Fitting a minibinder to the helical face of a TetR/AcrR family regulator

The site on this bacterial TetR/AcrR family transcriptional regulator posed a problem of mixed chemistry. Leucines and isoleucines lay among acidic, basic and neutral polar side chains on its helices, so a binder had to cover hydrophobic surface while giving the neighboring polar groups suitable partners.

Target sequence: MACAAGGGLPEIDSVKDGVFFARHDVLPRGRHRLAPEVVRGIQRERMLAGMTELLAAHGYRAFGAADIVKRANVSLAAFYACFDNKDACIFEGYDRFIQVLLERVIAVDAPSDDRVELTSRLLEAYLATLGSDLVVARAYQVEIDALGAEARARRRSALSLFAQHLRNRIAETSPGGAAPPEIPWSAYIGIVYATRQLASDLIDVSANPDLDLLGSNLRIWVADVLRIR

Starting 91-residue minibinder: KYKLEIEDGDRKREYSIKYPEDSYLPLIKFFKDDDDDDDDDEEDRLERVREVFHEFVKKLLEELIKNDDNIDKIKEIDVEVNGVKLKFTKI

Backbone model:
């Protein structure tokens, strides 16, 4: 993680363009042909990206709306046209993080009768998506915890949704489409919580987390917990 | 089992889906069938899909919180973004 040499204040890392957020580094200012709702969408996207960068670099308590608009190169009026406050902005970013993860996990394809391969590919999709933008991953796997009870409730619901999806995918590999009765809910939700926390811990303590090794280590355990090997 | 109705102007389509998060795939199909001839339209189509799905995910998470994370209790989610209407209903 090397910053470009230069004078002035230290730089913080940017999100990767087009992974979770579009950066719109070259926003056509004064482009009169863009409809107002398109301009607002671009400004919203820049603010979500900029807020995510600040959250990852400094943590929840170290920045405010003024910092977000400065980093996003938009006005404070644009911020309040899009968000009631900093927390609303962060939760929109969190929902985008969950959205992108869902998109990648839903797209997983596997042989219809191979649960081990299915679960391996689901795990790989999650970890690879985190690895594709570690700035975003740090913001929403690590720094989001500081937002308190509302963040914890939203995280719990997101994890429940992923566990439900895992159960649904396992059910689709079964004759008749029913989830195996011998696999309790605690297996699905336990796998999701453990995977998230172990990935979050690696991201928190390492600039270059080995998410591939984590995935390799977890594959056997996941298969054992789901009793599919 | 759920029903998903998507409307954009005069164009309306109905889809049957098994799970709420599956709403993403009909959204891709809906916008692809509308604008599949233009390279620039593909990026615009994906952007429109993502805008609608983002609002759907936000509301889905809100409904899960209200219902103690019991997805079976979620009966309906309505989304309207930039003229696109999406109605998700439990059958």
């Amino acid at each position: 993680m090397a910053c470009a040499a230069g004078g002035g204040l230290p730089e913080i890392d940017s999100v990767k363009d087009g992974v979770f957020f579009a950066r719109h580094d070259v926003l056509p200012r004064g482009r009169h042909r863009l409809a107002p709702e398109v301009v607002r969408g671009i400004q919203r996207e820049r603010m979500l990206a900029g807020m995510t960068e600040l959250l990852a670099a400094h943590g929840y308590r170290a920045f405010g709306a003024a910092d977000i608009v400065k980093r996003a190169n938009v006005s404070l009026a644009a911020f309040y046209a899009c968000f009631d406050n900093k927390d609303a902005c962060i939760f929109e970013g969190y929902d985008r993080f969950i959205q992108v993860l869902l998109e990648r996990v839903i797209a997983v394809d596997a042989p219809s009768d191979d649960r081990v391969e299915l679960t391996s590919r689901l795990l790989e999709a999650y970890l690879a998506t985190l690895g594709s933008d570690l700035v975003v991953a740090r913001a929403y796997q690590v720094e989001i915890d500081a937002l308190g009870a509302e963040a914890r409730a939203r995280r719990r619901s997101a994890l429940s949704l992923f566990a439900q999806h895992l159960r649904n995918r396992i059910a689709e590999t079964s004759p008749g489409g029913a989830a195996p009765p011998e696999i309790p809910w605690s297996a699905y939700i336990g796998i999701v919580y453990a995977t998230r926390q172990l990935a979050s811990d690696l991201i928190d303590v390492s600039a270059n987390p080995d998410l591939d090794l984590l995935g390799s280590n977890l594959r056997i355990w996941v298969a054992d917990v789901l009793r599919i090997r | 089992k759920y029903k998903l109705e998507i409307e954009d102007g005069d164009r309306k389509r109905e889809y049957s889906i098994k799970y709420p998060e599956d709403s993403y795939l009909p959204l891709i199909k809906f916008f692809k069938d509308d604008d599949d001839d233009d390279d620039d339209d593909e990026e615009d189509r994906l952007e429109r899909v993502r805008e609608v799905f983002h609002e759907f995910v936000k509301k889905l998470l809100e409904e899960l919180i209200k219902n103690d994370d019991n997805i079976d209790k979620i009966k309906e989610i309505d989304v309207e973004v930039n003229g696109v209407k999406l109605k998700f209903t439990k059958i």

In the starting model, the binder's second helix ran along target residues from Glu92 to Leu161, while its first helix lay against target Glu103, Ile106 and His165. All structures were computed, and every binding outcome is a prediction from a modeled interface, not a measurement. Each design was made from, and compared with, the best one so far, called the parent sequence.

The first design combined V57S in the binder's second helix with N82V in a loop, and was predicted to bind about as well as the parent sequence. Binder Val57 had rested against target Gln99 and Leu102, which the smaller serine only grazed. Position 82 made no lasting target contact in either form. A new salt bridge from binder Asp69 to target Arg156 may have offset the losses. Neither change was kept.

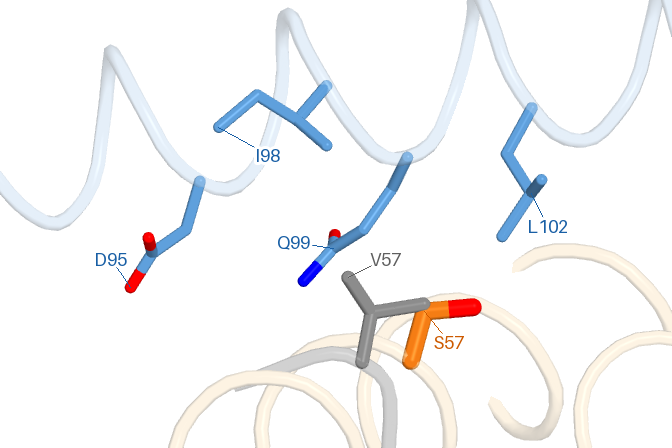
V57S near target Gln99 and Leu102, with the old side chain in gray, the new one in orange and target residues in blue. Only one of the repeated predictions is pictured each time, with dashes for its possible hydrogen bonds; the text goes by what most predictions agree on, which may be fewer bonds.

Y19L, in a binder loop, was predicted to weaken binding and was dropped. The tyrosine had lain against target Asn168, whereas leucine made a backbone hydrogen bond to it. Nearby, binder Glu21 lost its hydrogen bond to target His165 and came close to target Glu172, so repulsion between the two acids may have contributed.

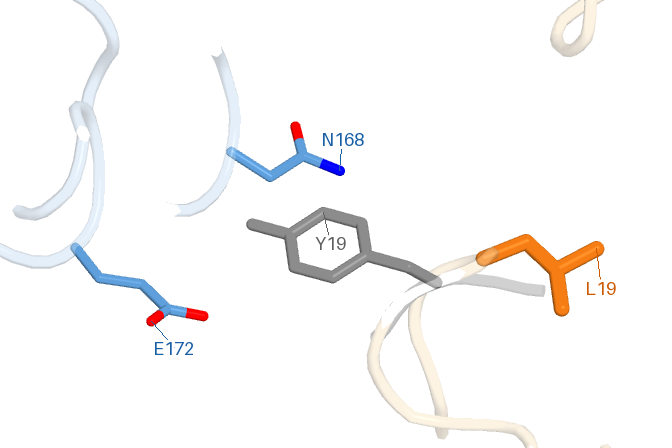
Y19L beside target Asn168 and Glu172.

Pairing Y24R in the first helix with I71T in a loop gave a design predicted to bind far worse, and it was discarded. Binder Tyr24 had packed against target Glu103, and binder Ile71 against target Gln164. The variant could not be placed reliably on the target. Arginine might seem a natural partner for glutamate, but the pair removed an aromatic ring and a hydrophobic side chain, and either loss could have mattered.

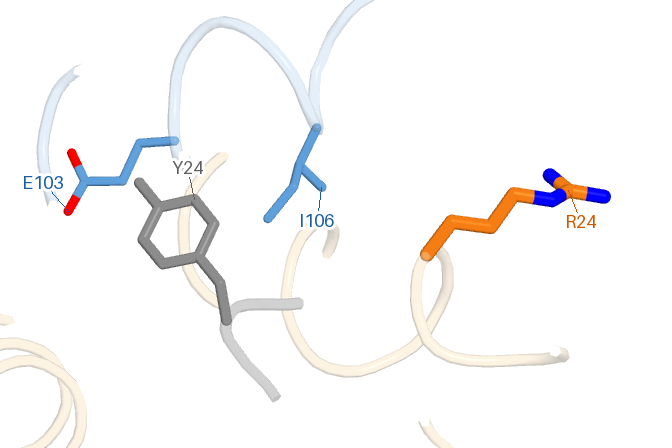
Y24R laid onto the earlier design's pose, near target Glu103 and Ile106.

R50N with I65F, both in the second helix, was predicted to weaken binding greatly. Binder Arg50 had made a backbone hydrogen bond with target Gln99, and binder Ile65 had fitted against target Ala153 and Arg154. No dependable binding mode emerged, leaving it unclear whether the shorter, neutral asparagine or the bulky ring was responsible. The parent sequence stayed.

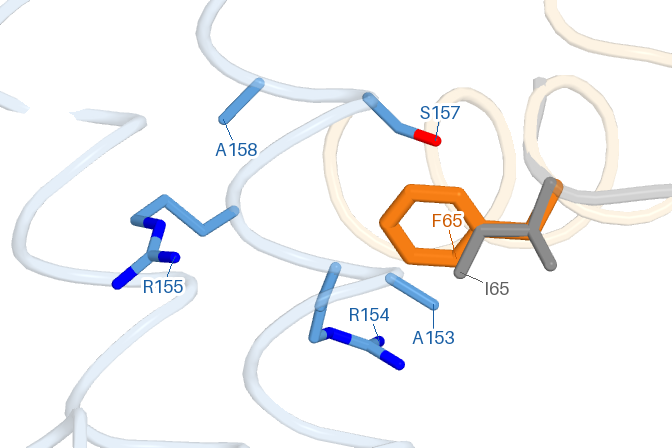
I65F laid onto the earlier design's pose, near target Ala153, Arg154 and Ser157.

The single change K58L, in the second helix, was predicted to bind far worse and was rejected. Binder Lys58 had formed a salt bridge with target Glu92 and leaned on target Asp95. With leucine, the model found no convincing placement. A side chain unable to hydrogen-bond probably suited this acidic patch poorly.

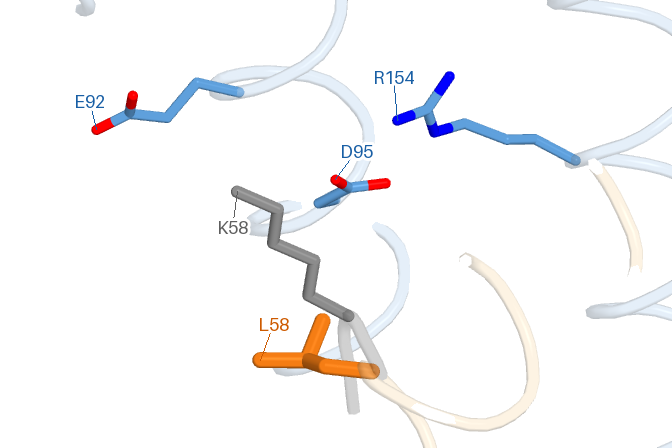
K58L near target Glu92, Asp95 and Arg154.

Y19E in the loop and E47F in the second helix were together predicted to strengthen binding. Binder Glu19 kept the packing that tyrosine had made on target Asn168 and added a hydrogen bond, a natural pairing of carboxylate and amide. Position 47 had no persistent target contact before or after. That made Glu19 the likelier contributor, although neither change was tested alone. Both entered the parent sequence.

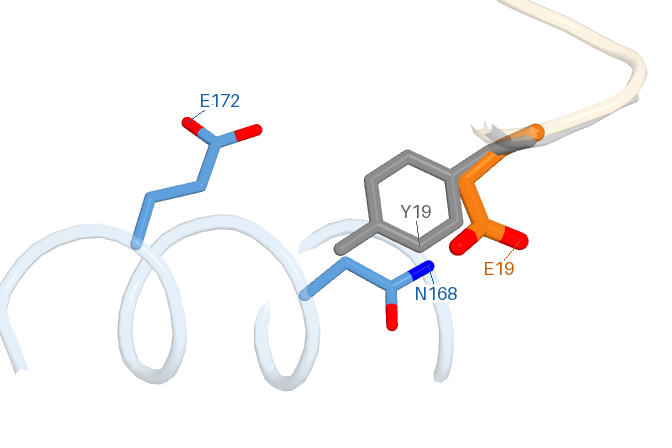
Y19E beside target Asn168 and Glu172.

A design carrying R50D and the loop change D69H was predicted to bind much worse and was set aside. In the parent sequence, binder Arg50 formed a salt bridge with target Glu103 and hydrogen-bonded to the backbone of target Val19, while binder Asp69 hydrogen-bonded to target Ser157. The variant's position was uncertain. Aspartate at 50 would have faced another acid, a plausible penalty, but the histidine's share was unknown.

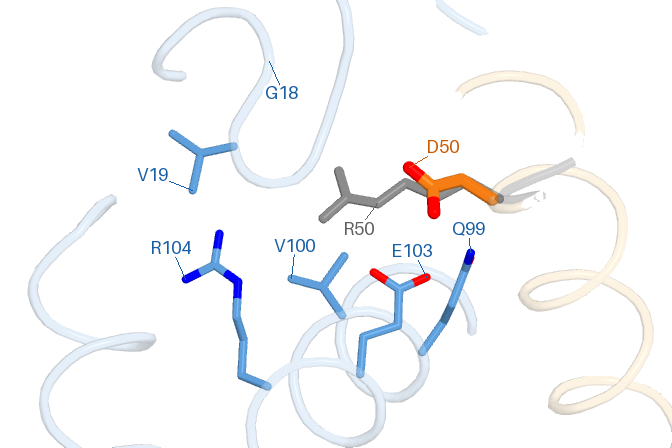
R50D laid onto the earlier design's pose, near target Val19, Glu103 and Arg104.

H54G, in the second helix, was predicted to improve binding and was carried forward. Binder His54 had hydrogen-bonded to and packed against target Arg96, while glycine merely brushed target Gln99. The salt bridges from binder Lys58 to target Glu92 and from binder Glu62 to target Arg154 also disappeared. The contacts did not explain the gain, particularly as glycine tends to destabilize helices. Removing the side chain may have let the helix settle more comfortably.

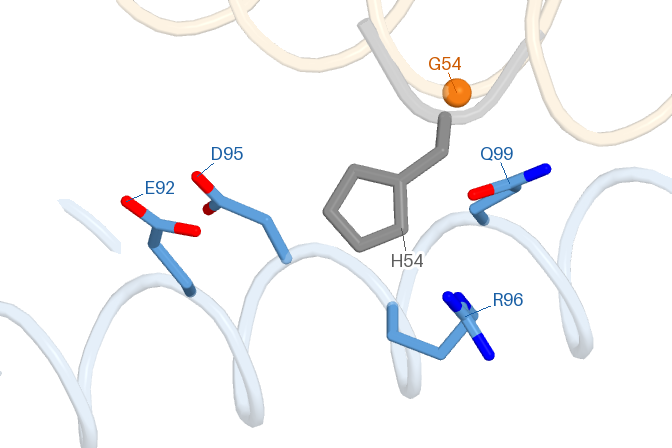
H54G near target Asp95, Arg96 and Gln99.

Combining R50V with D69Y was predicted to weaken binding sharply, and no trustworthy complex resulted. Valine could not reproduce binder Arg50's salt bridge to target Glu103, and tyrosine put a large ring where binder Asp69 had met target Ser157 and Ser160. Either could have caused the decline, and both were dropped.

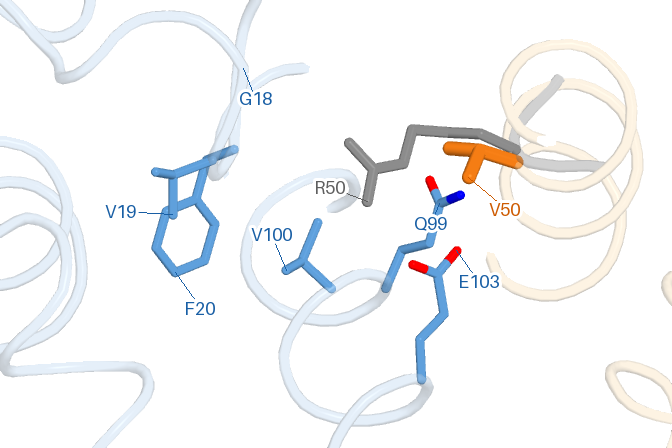
R50V laid onto the earlier design's pose, near target Val19, Gln99 and Glu103.

With G54T and L64I in the second helix, the binder was predicted to bind far worse, so neither was kept. Binder Thr54 added hydrogen bonds to target Arg96 and Gln99, and binder Ile64 touched target Ser157 and Leu161 as leucine had. Elsewhere, however, binder Leu25 lost target Ile106 and binder Leu61 lost target Ile98. The two beta-branched side chains may have shifted the helix, trading hydrophobic packing for less useful polar contacts.

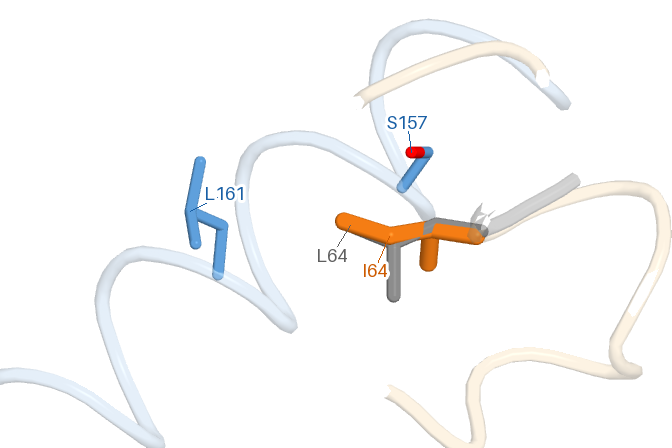
L64I against target Ser157 and Leu161.

I65M with D69L left predicted binding essentially unchanged. Binder Met65 covered target Ala153 and Arg154 just as isoleucine had. Binder Leu69 gave up aspartate's hydrogen bond to target Ser157 but packed against target Arg156, Ser157 and Ser160, suggesting that this bond was replaceable. The parent sequence was retained.

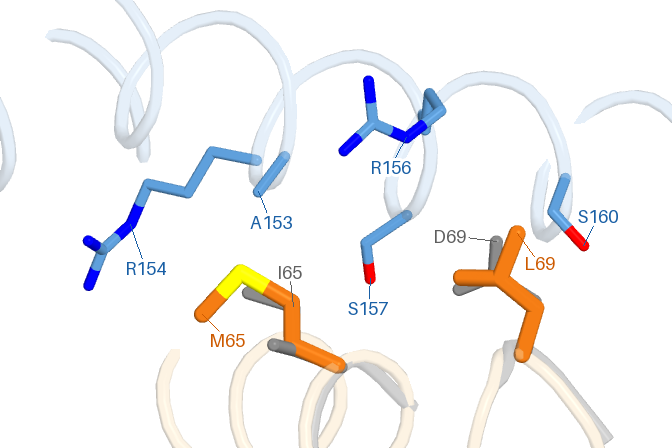
D69L and I65M near target Ala153, Arg154, Arg156, Ser157 and Ser160.

R50K was predicted to bind about equally well and was not adopted. Like arginine, binder Lys50 formed the salt bridge to target Glu103 and the backbone hydrogen bond with target Gln99. A long, positive side chain therefore seemed to matter more than the guanidinium group itself.

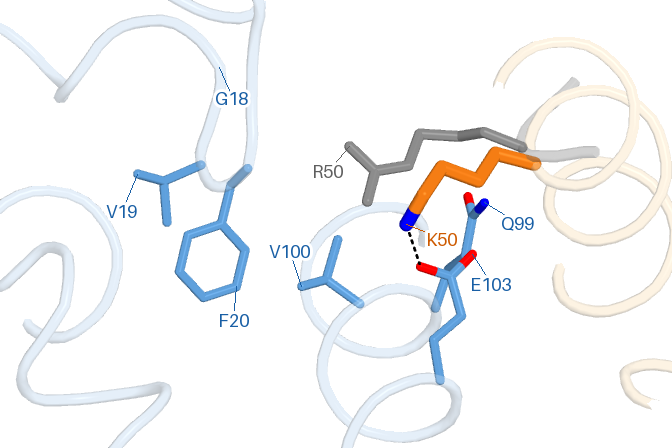
R50K near target Gln99 and Glu103.

The loop change K18M, together with K58T, made little predicted difference to binding. Binder Lys18 had only skimmed target Glu172, and methionine made no steady contact. Binder Lys58, by now only loosely engaged with target Glu92 and Asp95, gave way to a threonine that hydrogen-bonded to Asp95. Binder Glu62 regained its salt bridge to target Arg154, but binder Leu61 slipped off target Ile98, perhaps canceling the benefit. Neither change was carried forward.

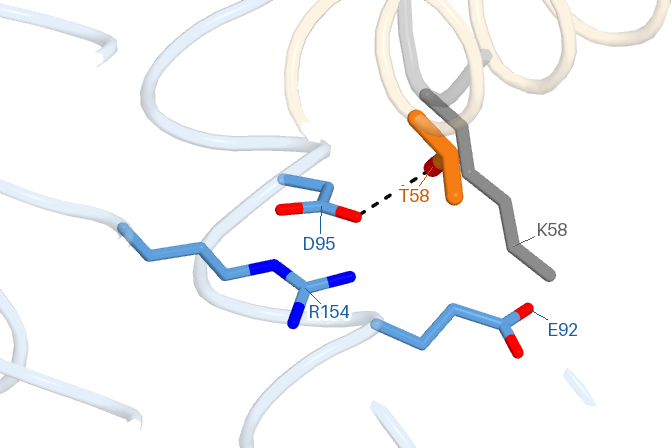
K58T near target Glu92, Asp95 and Arg154.

Y24R joined with L64E was predicted to weaken binding severely, and the design was abandoned with no credible placement on the target. Binder Tyr24 had covered target Glu103 and Ile106, and binder Leu64 had sat against target Ser157 and Leu161. Both changes put a charge beside hydrophobic surface, where shedding water is costly, though their effects could not be separated.

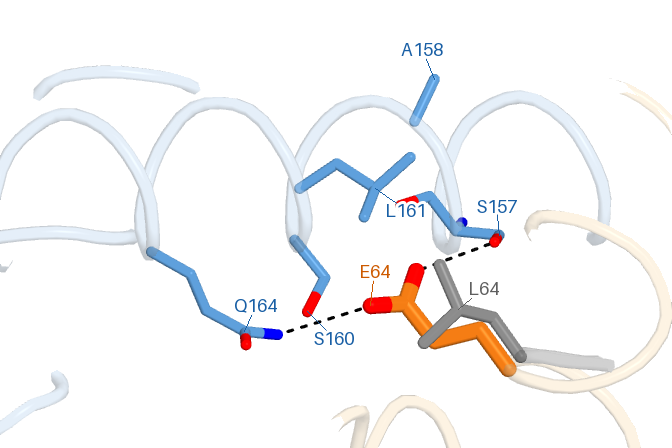
L64E near target Ser157, Leu161 and Gln164.

K58S and E62D, a turn apart on the second helix, were predicted to strengthen binding. The old lysine and glutamate had made only glancing contacts. Binder Ser58 hydrogen-bonded to target Asp95 and made a backbone hydrogen bond with target Arg154, while binder Asp62 formed a salt bridge to that arginine. Binder Leu61 also gained packing on it. Shorter polar side chains may have allowed a closer fit, but the credit belonged to the pair, and both joined the parent sequence.

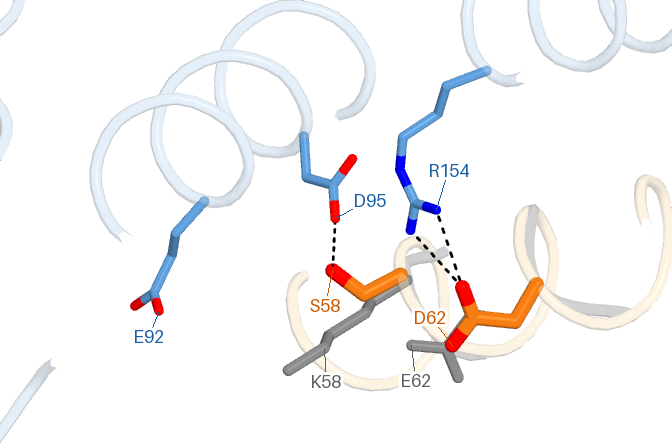
K58S and E62D near target Glu92, Asp95 and Arg154.

R50T with L60M, both in the second helix, was predicted to bind far worse and was not kept. Binder Arg50 had paired with target Glu103, and binder Leu60 had packed on target Leu161. The model could not settle on a bound arrangement. Methionine preserved hydrophobic character, so the lost charge was the likelier cause, though this was not isolated.

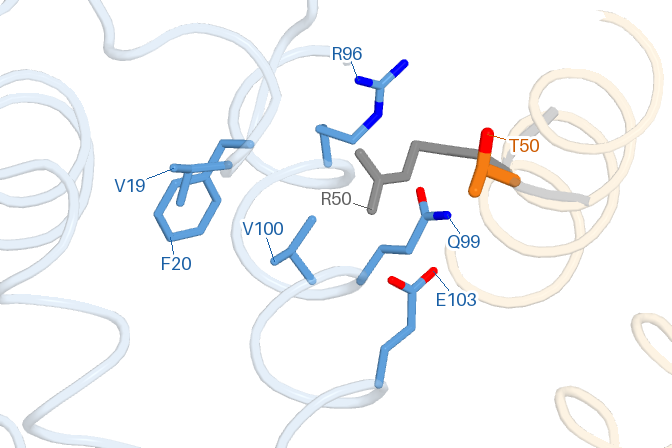
R50T laid onto the earlier design's pose, near target Arg96, Gln99 and Glu103.

The best design overall carried Y19E, E47F, H54G, K58S and E62D. It was predicted to bind far better than the starting minibinder, and its interface was modeled with confidence.

Final sequence: KYKLEIEDGDRKREYSIKEPEDSYLPLIKFFKDDDDDDDDDEEDRLFRVREVFGEFVSKLLDELIKNDDNIDKIKEIDVEVNGVKLKFTKI

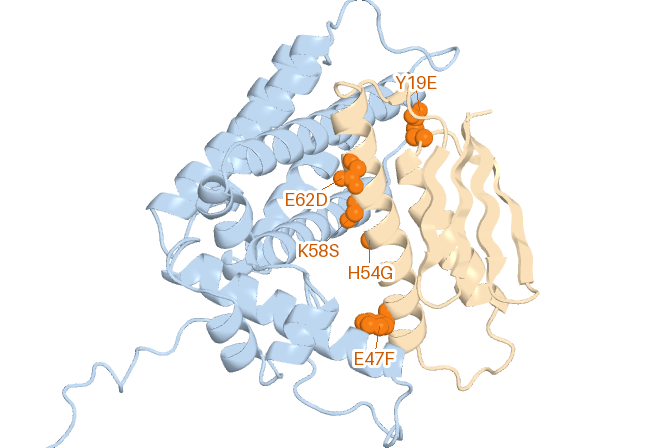
The whole final complex, with the target in pale blue, the binder in pale orange and side chains that differ from the start as orange spheres.

For this target, the predictions favored hydrophobic packing flanked by well-matched polar groups. Binder Tyr24 and Leu25 covered target Ile106, binder Phe53 lay on target Gln99 and Glu103, binder Leu60 and Leu64 covered target Leu161, and binder Leu61 reached target Ile98 and Ala158. Binder position 50 appeared to need arginine or lysine opposite target Glu103. Every design without that charge fared far worse, although each carried a second change.

The predictions also favored glycine at binder position 54, serine at 58 with aspartate at 62 facing target Asp95 and Arg154, and glutamate at 19, introduced alongside Phe47, facing target Asn168. Binder Glu21 supplied a hydrogen bond to target His165. Serine at binder position 57, methionine at 65 and leucine at 69 were tolerated in the combinations tried. The models argued against leucine at 19 or 58 and, less directly, against charges at 24 or 64 and hydrogen bonds gained at the expense of hydrophobic packing.